Nanobody variants against a Planctomycetota undecaprenyl-phosphate mannosyltransferase

Target, undecaprenyl-phosphate mannosyltransferase: MRILVAIPVYNEEQYVTGVLAEVGKYTKDILVVDDGSTDETPSLLARQPVDVVRHKRNRGYGRSIRDAIRWASCYGYDWLITMDCDEQHEPRSLPDFFEAIEKAGKEDGHGADIISGSRYLHCEACGGGELVPEDRREINKTVTGWVKETLGYEITDSFCGFKACRVSGLRKMQLDRDGYAIPLQFWVQAKSHGLKVDEVPIRLIYNDPNRSFGEKLDDPAHRIALYREVWENELSRTANMRENCMPADCVEEKVEADASQA

Starting nanobody, numbered sequentially along the chain rather than by an antibody scheme: QVQLQESGGGLVQAGGSLRLSCAASGRIPRTTVFGWFRQAPGKEREFVAAVGWTSGSTYNADSVKGRFTISRDNAKNTVSLQMNSLKPEDTAVYYCAAITIDYGDDEETAYWGQGTQVTVSS

Modelled complex:
Amino acid sequence: MRILVAIPVYNEEQYVTGVLAEVGKYTKDILVVDDGSTDETPSLLARQPVDVVRHKRNRGYGRSIRDAIRWASCYGYDWLITMDCDEQHEPRSLPDFFEAIEKAGKEDGHGADIISGSRYLHCEACGGGELVPEDRREINKTVTGWVKETLGYEITDSFCGFKACRVSGLRKMQLDRDGYAIPLQFWVQAKSHGLKVDEVPIRLIYNDPNRSFGEKLDDPAHRIALYREVWENELSRTANMRENCMPADCVEEKVEADASQA
Amino acid sequence: QVQLQESGGGLVQAGGSLRLSCAASGRIPRTTVFGWFRQAPGKEREFVAAVGWTSGSTYNADSVKGRFTISRDNAKNTVSLQMNSLKPEDTAVYYCAAITIDYGDDEETAYWGQGTQVTVSS
Repeated sequence: MRILVAIPVYNEEQYVTGVLAEVGKYTKDILVVDDGSTDETPSLLARQPVDVVRHKRNRGYGRSIRDAIRWASCYGYDWLITMDCDEQHEPRSLPDFFEAIEKAGKEDGHGADIISGSRYLHCEACGGGELVPEDRREINKTVTGWVKETLGYEITDSFCGFKACRVSGLRKMQLDRDGYAIPLQFWVQAKSHGLKVDEVPIRLIYNDPNRSFGEKLDDPAHRIALYREVWENELSRTANMRENCMPADCVEEKVEADASQA
Repeated sequence: QVQLQESGGGLVQAGGSLRLSCAASGRIPRTTVFGWFRQAPGKEREFVAAVGWTSGSTYNADSVKGRFTISRDNAKNTVSLQMNSLKPEDTAVYYCAAITIDYGDDEETAYWGQGTQVTVSS
């Protein structure tokens, strides 16, 4: 079983070396997607024993995730773990993800296909959720509610960037949002393809208040409204794709062929 | 691309009501949120209410909850703000805004109307 750890970065000169040193304690299969950094990040990465995909300019978080998926698929990885490169020191959660991946086992329809980190699960090893700004918690709680109510997934942190996914499951998805709304697309796509989800708790070390994206409208209610439109659009899009496609034979053949090669 | 025109502002006594309207022209993307914002003299612009163009879900600032109701009419390309139980503190220029998100890169673009004055006398 081959597991890739992929780390999107943009202007992370302060943290990238330390994060990679810590991840390196657990694995050598590391990809960094450098999203067009303009600080010292590229020169720091050149000294690291990791694979690097570099964008010519900032393309967005979702584009970096999509490129990581393509890399994992191209180089024959079975699982992709994505994680952030910031002041949150999450690498100590990697053993928990490896254990959950082993528990999920081979792709036979019984185990999880997605192992999603959660910053809000109760665990003694986890940091306090009280450090997360209230407006970010309100937005995440609302969207997580949509995931539960509409998709039936029992998760607690819909925006956690720390996830392990079967590459075969990711290959079924059409993830084409380049920005930070990609998690909304991800969950809808996961459900439409019948993927199974488990959670693991992760340590939260929050020490940088989120800079406002969408500086024009900072109110949590407006952000939730915008995310709702994205969510509804993705639900409509995947329903239409399912109805227009006659791929039951293709999908079933693909799944059986992939499983037989494991 | 989206052009917005407000109407319905004016002078009203405290406790009174007004209905603002925002007419949108041009192509409205599906992932669009319409909102009302207001700016009193010497103060920063603040959020009042929003409605999702496709979903119809509504959102209000705490300061106007229970008094103001936003609605939209997709057939007429209009968004309305019903303002009840008006207070002198509601006096401001009210702006209609359409905030769109690009499907591909999630970049937000905001389109603003010219504003309409609402004055609430004591």

All structures and effects described here were predicted rather than measured, and real binding may differ.

1. Our model estimated that replacing valine 33 with phenylalanine, in CDR1, greatly diminished binding relative to the starting nanobody, the first reference. Val33 had rested against Ala225 and Leu226 on a target helix, whereas the mutant could not be placed reliably. The ring was probably too large for a space that valine already filled.

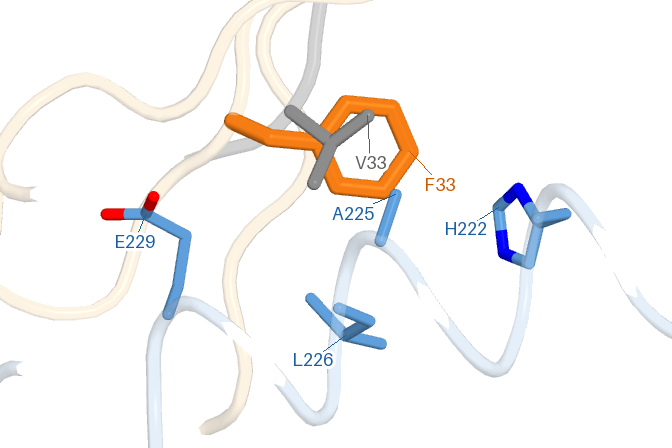
Valine 33 to phenylalanine near target His222, Ala225, Leu226 and Glu229, with the old side chain gray, the new one orange and target residues blue. The close-ups each come from a single predicted structure, whose polar contacts are dashed; a bond that most other predictions lack is treated as absent in the text.

2. Pairing valine 33 to phenylalanine with tyrosine 103 to phenylalanine, in CDR3, reduced predicted binding relative to the reference. Tyr103 had hydrogen-bonded to target Asp176 and Arg237 and lain against Asp176 and Arg177. Phenylalanine lacks its hydroxyl, but the pose was again uncertain, and Phe33 alone could account for that.

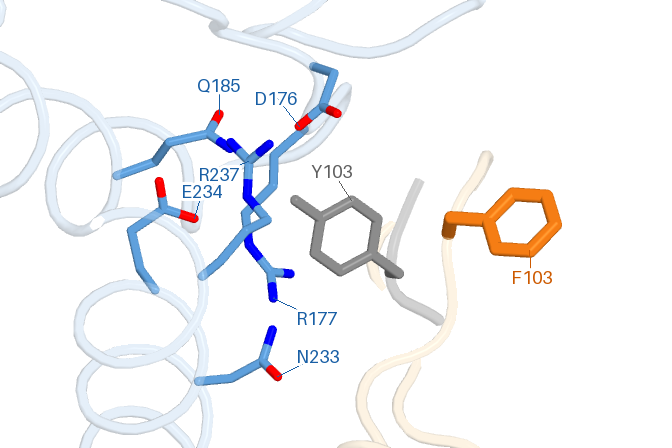
Tyrosine 103 to phenylalanine, overlaid on the reference pose near target Asp176, Arg177 and Arg237.

3. Isoleucine 99 to valine with tyrosine 103 to glycine: predicted binding improved over the reference. In CDR3, Ile99 had contacted target Leu217 and His222, while the shorter Val99 met His222 and Leu226. Binder framework residue Phe47 also reached His222. Gly103 gave up the tyrosine's contacts and only grazed target Asp178. A closer fit against the helix may have outweighed that loss, though neither replacement was tested alone. Both were carried into the new reference.

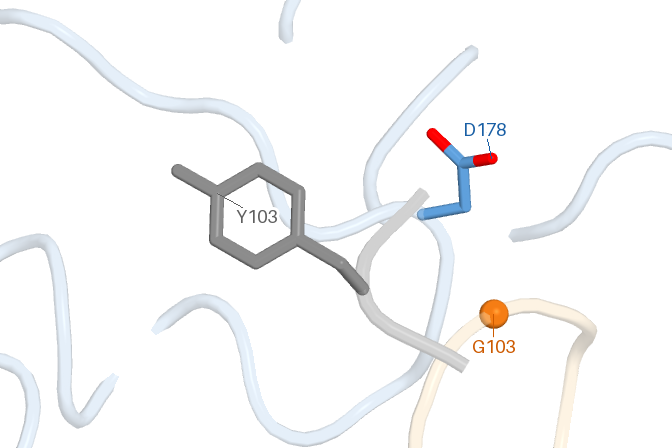
Tyrosine 103 to glycine beside target Asp178, with the previous binder overlaid on the mutant's pose.

4. In the calculation, glycine 52 to tyrosine with isoleucine 101 to tryptophan appeared to compromise binding severely. Gly52, in CDR2, had sat just within reach of target Glu229, and Ile101 had leaned on target Leu226 and made a backbone hydrogen bond to Arg177. The mutant docked elsewhere, with Tyr52 on target Ser73, Cys74 and Arg171 and Trp101 on target Val53, Asp67, Arg70 and Trp71. One or both rings probably did not fit the original site.

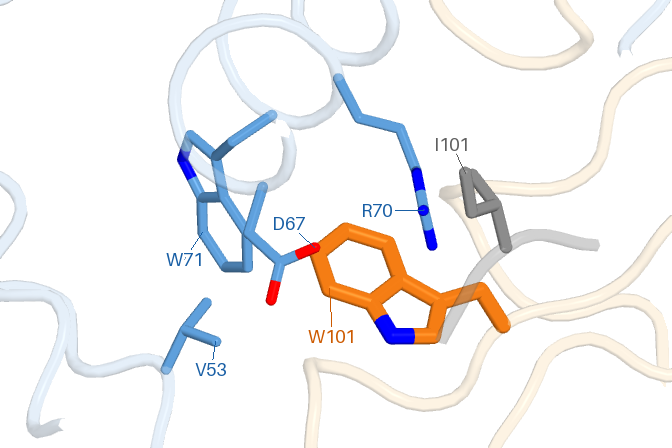
Isoleucine 101 to tryptophan among target Val53, Asp67, Arg70 and Trp71, with the reference overlaid on the mutant's pose.

5. According to the prediction, alanine 50 to serine with aspartate 106 to tyrosine made the binder worse at holding the target. In CDR2, Ala50 had brushed target His222 and Ala225, and Ser50 brushed only His222. In CDR3, Asp106 had lightly touched target Tyr180, while Tyr106 spread over Tyr10, Asn58, Gly60 and Tyr180. Binder Arg30 gained a salt bridge to target Asp176 but approached the like-charged Arg177, and binder Phe47 lost target Ala221. These mixed changes pointed to no single cause.

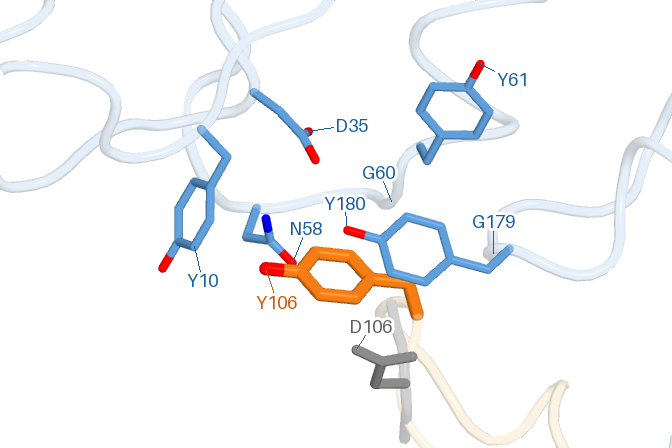
Aspartate 106 to tyrosine near target Tyr10, Asn58, Gly60 and Tyr180.

6. Our model estimated that threonine 54 to arginine with isoleucine 101 to valine left binding about the same. Arg54, in CDR2, kept the backbone hydrogen bond to target Glu229 and added a hydrogen bond to Ser236. Val101 kept its backbone bond to target Arg177 but no longer reached Leu226. The gain and loss may have cancelled, or both may have been minor, and the reference was retained.

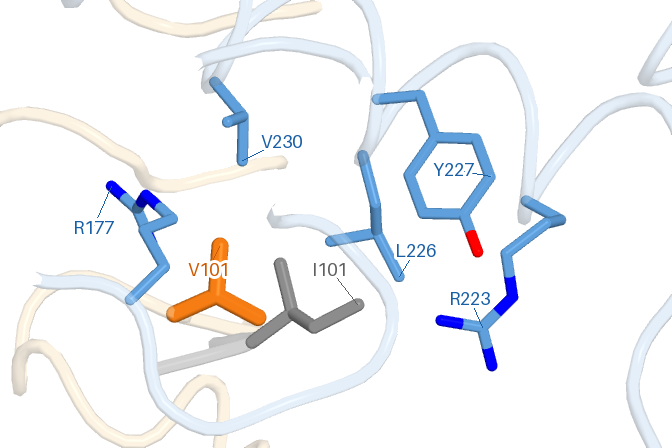
Isoleucine 101 to valine near target Arg177, Leu226 and Val230.

7. The threonine 54 to lysine mutant made essentially no difference to predicted binding and was not kept. Lys54 preserved the bond to target Glu229 and lay along Glu232 and Asn233. Because that bond came from the binder's main chain, the side chain was probably fairly free to vary.

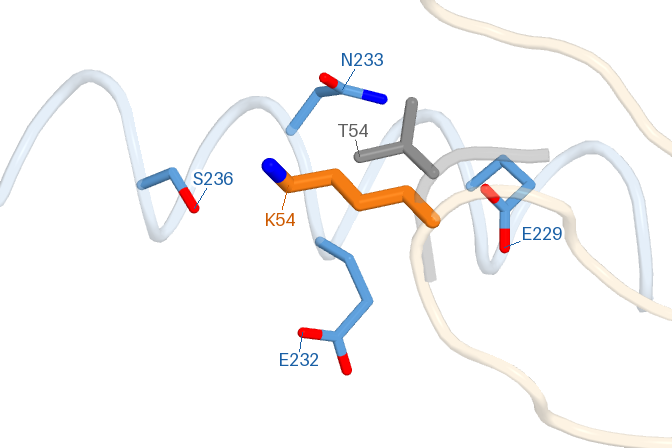
Threonine 54 to lysine beside target Glu229, Glu232, Asn233 and Ser236.

8. Threonine 32 to serine: computed binding held steady against the reference. Both versions of this CDR1 residue made only glancing contact with target Glu229, so the missing methyl group presumably had little to do. Binder Asp106 settled onto target Tyr180, but the mutant was not carried forward.

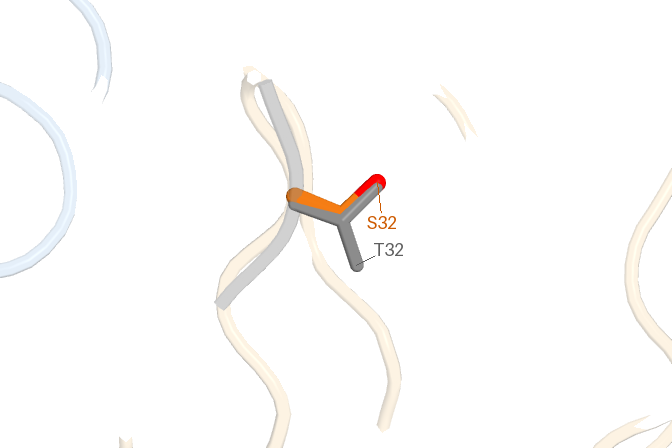
Threonine 32 to serine, with no target residue near enough to be drawn.

9. In the calculation, arginine 30 to leucine with threonine 54 to lysine appeared neutral for binding. Leu30, in CDR1, skimmed target Glu229 and Asn233 just as the arginine had, and Lys54 repeated its contacts from mutant 7. The charge at position 30 seemed to contribute little in this reference, which stayed in place.

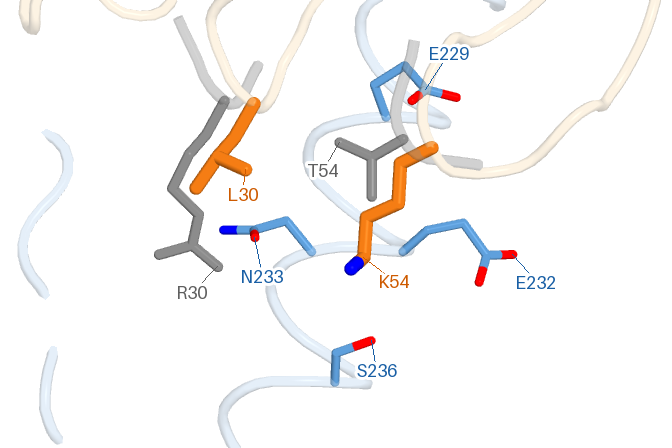
Threonine 54 to lysine and arginine 30 to leucine, with target Glu229, Glu232, Asn233 and Ser236.

10. According to the prediction, valine 33 to aspartate with glycine 52 to serine made the binder much worse at holding the target. No dependable pose emerged. Aspartate would put a charge against the nonpolar target Ala225 and Leu226, where valine had packed, and near the acidic Glu229. That was a plausible cause, although Ser52 may also have crowded Glu229.

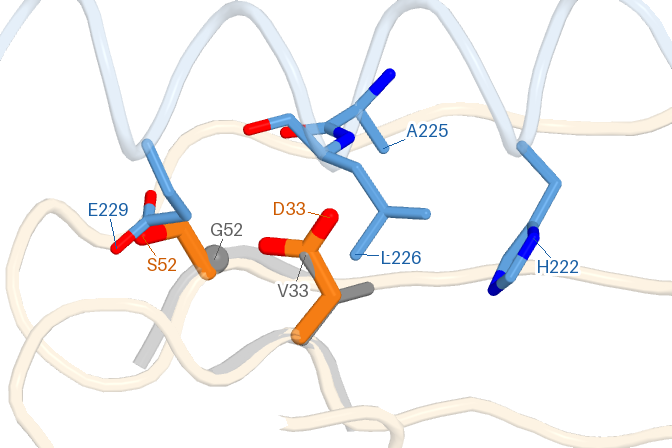
Valine 33 to aspartate and glycine 52 to serine, overlaid on the reference pose near target His222, Ala225, Leu226 and Glu229.

11. Our model estimated that arginine 30 to asparagine with valine 33 to glycine diminished binding. Asn30 made no lasting contact, and Gly33 lost target Ala225 and scarcely reached Leu226. Binder Thr54 gained a hydrogen bond to target Glu229 and binder Glu108 met target Leu217, without making up the difference. Since position 30 had tolerated leucine, the missing valine side chain was the likelier cause.

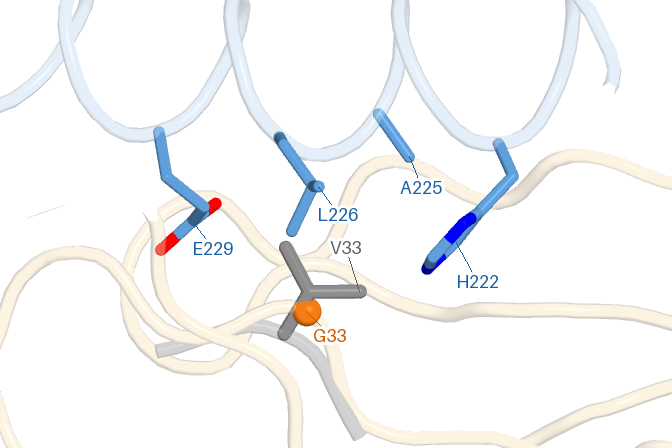
Valine 33 to glycine facing target His222, Ala225, Leu226 and Glu229.

12. The aspartate 102 to glutamate mutant did essentially nothing to predicted binding and was not adopted. Asp102, in CDR3, had formed a salt bridge with target Arg177, while the longer Glu102 found no stable partner. The bridge was apparently worth little, as is common for ion pairs exposed to water.

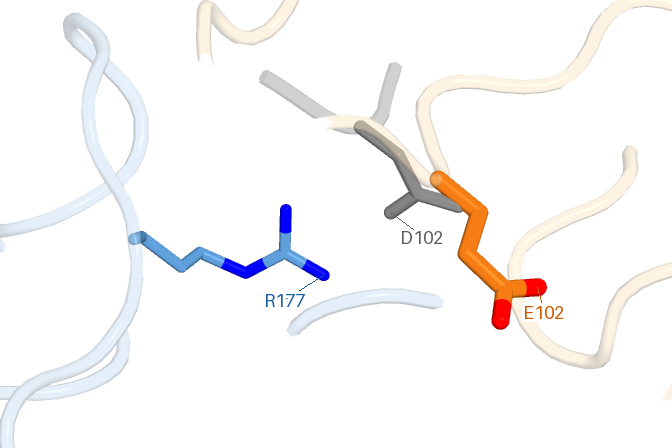
Aspartate 102 to glutamate near target Arg177.

13. Glycine 103 to phenylalanine: predicted binding improved greatly over the reference. Where glycine had only grazed target Asp178, the ring packed against Asp176, Arg177 and Arg237. Binder Val33 also gained contact with target Glu229, and binder Asp106 with target Tyr180. Arginine offers a flat charged group and a hydrocarbon stem, both of which probably suited an aromatic neighbor. The starting tyrosine had occupied the same site, so the gain in mutant 3 may have come despite the ring's removal. This mutant became the reference.

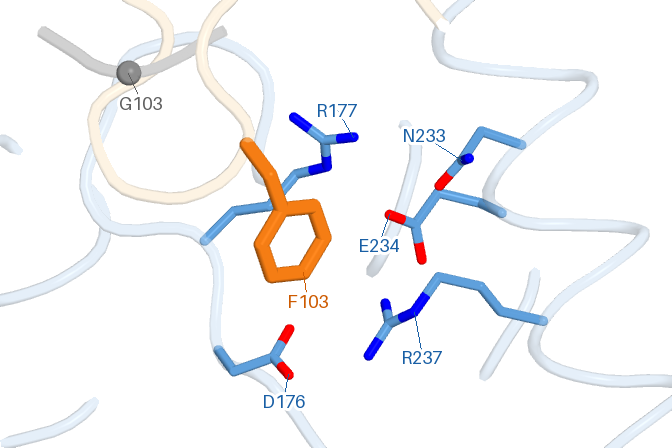
Glycine 103 to phenylalanine near target Asp176, Arg177 and Arg237, with the previous binder overlaid on the mutant's pose.

14. In the calculation, aspartate 102 to tryptophan with aspartate 105 to serine appeared to boost binding. Asp102 had by now only a faint contact with target Arg177, whereas Trp102 lay across Glu252, Glu253 and Lys254 in a target loop. Ser105, like the aspartate, just brushed target Asp178 and Gly179. Binder Arg27 and Arg30 gained salt bridges to target Glu252 and Asp249, respectively. Both the broad ring and the removal of two negative charges near acidic target residues could have helped, and their shares were not separated. Both replacements entered the reference.

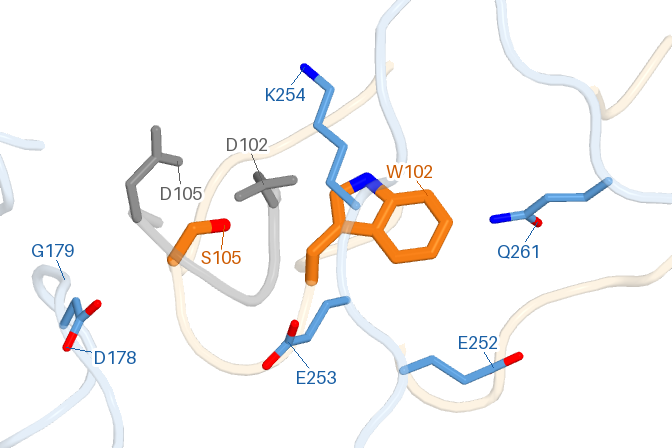
Aspartate 102 to tryptophan and aspartate 105 to serine, with target Asp178, Gly179, Glu252, Glu253 and Lys254.

15. According to the prediction, valine 99 to serine with serine 105 to histidine made the binder far worse at holding the target. Ser99 traded valine's packing on target Leu226 for a hydrogen bond to His222. His105 contacted target Asn58 and Arg59, bonding to the latter's backbone. The pose shifted, and although binder Ile101 met target Tyr227, the binder's Arg27 and Arg30 lost their salt bridges. Either the polar residue at 99 or the bulkier one at 105 could have unseated the nanobody.

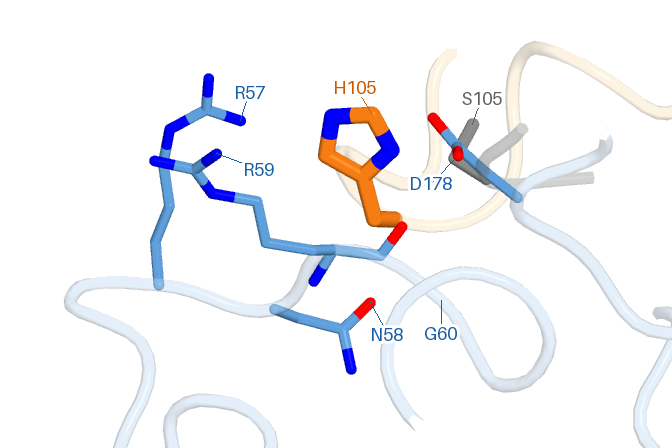
Serine 105 to histidine near target Asn58, Arg59 and Asp178, with the reference overlaid on the mutant's pose.

16. Our model estimated that threonine 54 to serine with aspartate 106 to alanine sharply diminished binding. Ser54 retained the backbone bond to target Glu229. In this reference, Asp106 had formed a salt bridge with target Arg177 and hydrogen bonds to the backbone of Gly179, Tyr180 and Ala181, none of which alanine's methyl group could supply. The pose moved, binder Arg27 lost target Glu252, and contacts along the helix rearranged. Given the earlier tolerance at position 54, the lost carboxylate was the probable cause.

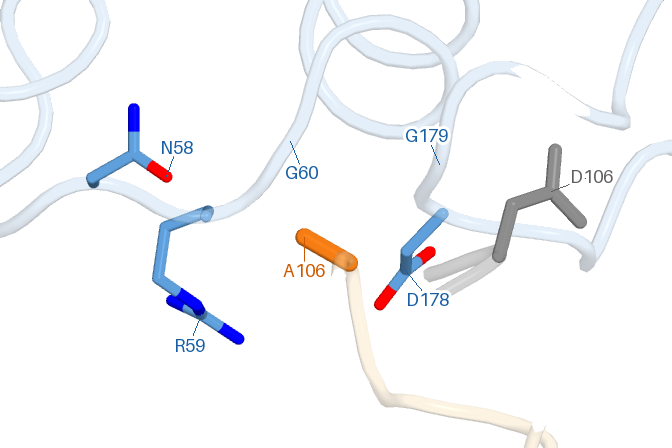
Aspartate 106 to alanine near target Arg59, Gly60, Asp178 and Gly179, with the reference overlaid on the mutant's pose.

17. Tryptophan 102 to threonine with aspartate 106 to tyrosine greatly reduced predicted binding relative to the reference. The mutant had no trustworthy pose, so its contacts could not be read. It removed both the ring that had covered target Glu252 to Lys254 and the carboxylate that had held the target loop around Gly179, and either loss may have mattered.

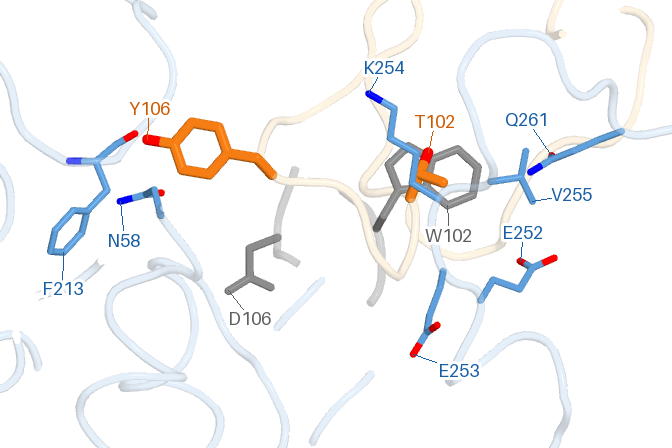
Aspartate 106 to tyrosine and tryptophan 102 to threonine, overlaid on the reference pose near target Asn58, Phe213, Glu252, Glu253 and Lys254.

Mutant 14 was the best design overall, with a confidently modelled interface and far better predicted binding than the start. It carried isoleucine 99 to valine, aspartate 102 to tryptophan, tyrosine 103 to phenylalanine and aspartate 105 to serine.

Final sequence: QVQLQESGGGLVQAGGSLRLSCAASGRIPRTTVFGWFRQAPGKEREFVAAVGWTSGSTYNADSVKGRFTISRDNAKNTVSLQMNSLKPEDTAVYYCAAVTIWFGSDEETAYWGQGTQVTVSS

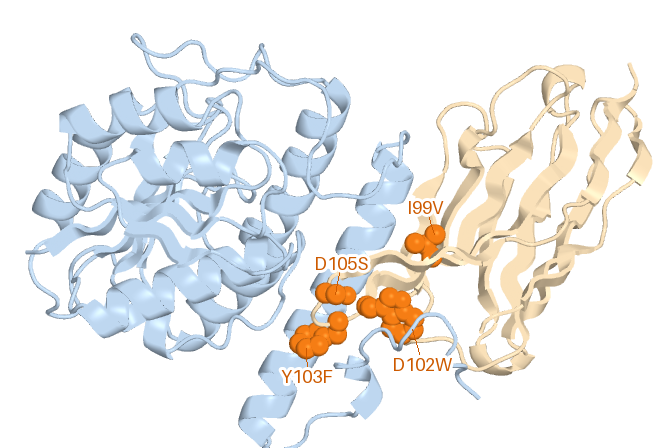
The final complex, with the target pale blue, the binder pale orange and side chains differing from the start as orange spheres.

The predictions favored a binder that covered three parts of this target. On the helix from target His222 to Val230, they favored modest nonpolar side chains at binder positions 33, 99 and 101, all meeting Leu226. The binder's Phe37, Phe47 and Tyr59 packed alongside, Thr54 and Ser55 bonded to target Glu229, and Glu108 paired with target Arg223. At target Asp176 to Ala181, they favored phenylalanine at binder position 103, against Arg177 and nearby Arg237, and aspartate at 106 to accept backbone hydrogen bonds. At the acidic stretch from target Asp249 to Lys254, they favored tryptophan at binder position 102, introduced together with serine at 105 and supported by Arg27 and Arg30.

The predictions argued against a bulky residue at binder position 33. They also disfavored, in paired replacements only, a charge or glycine at 33, large rings at 52 and 101, serine at 99 with histidine at 105, and any tested substitute for Asp106. Replacements at 32 and long basic side chains at 54 offered no predicted advantage.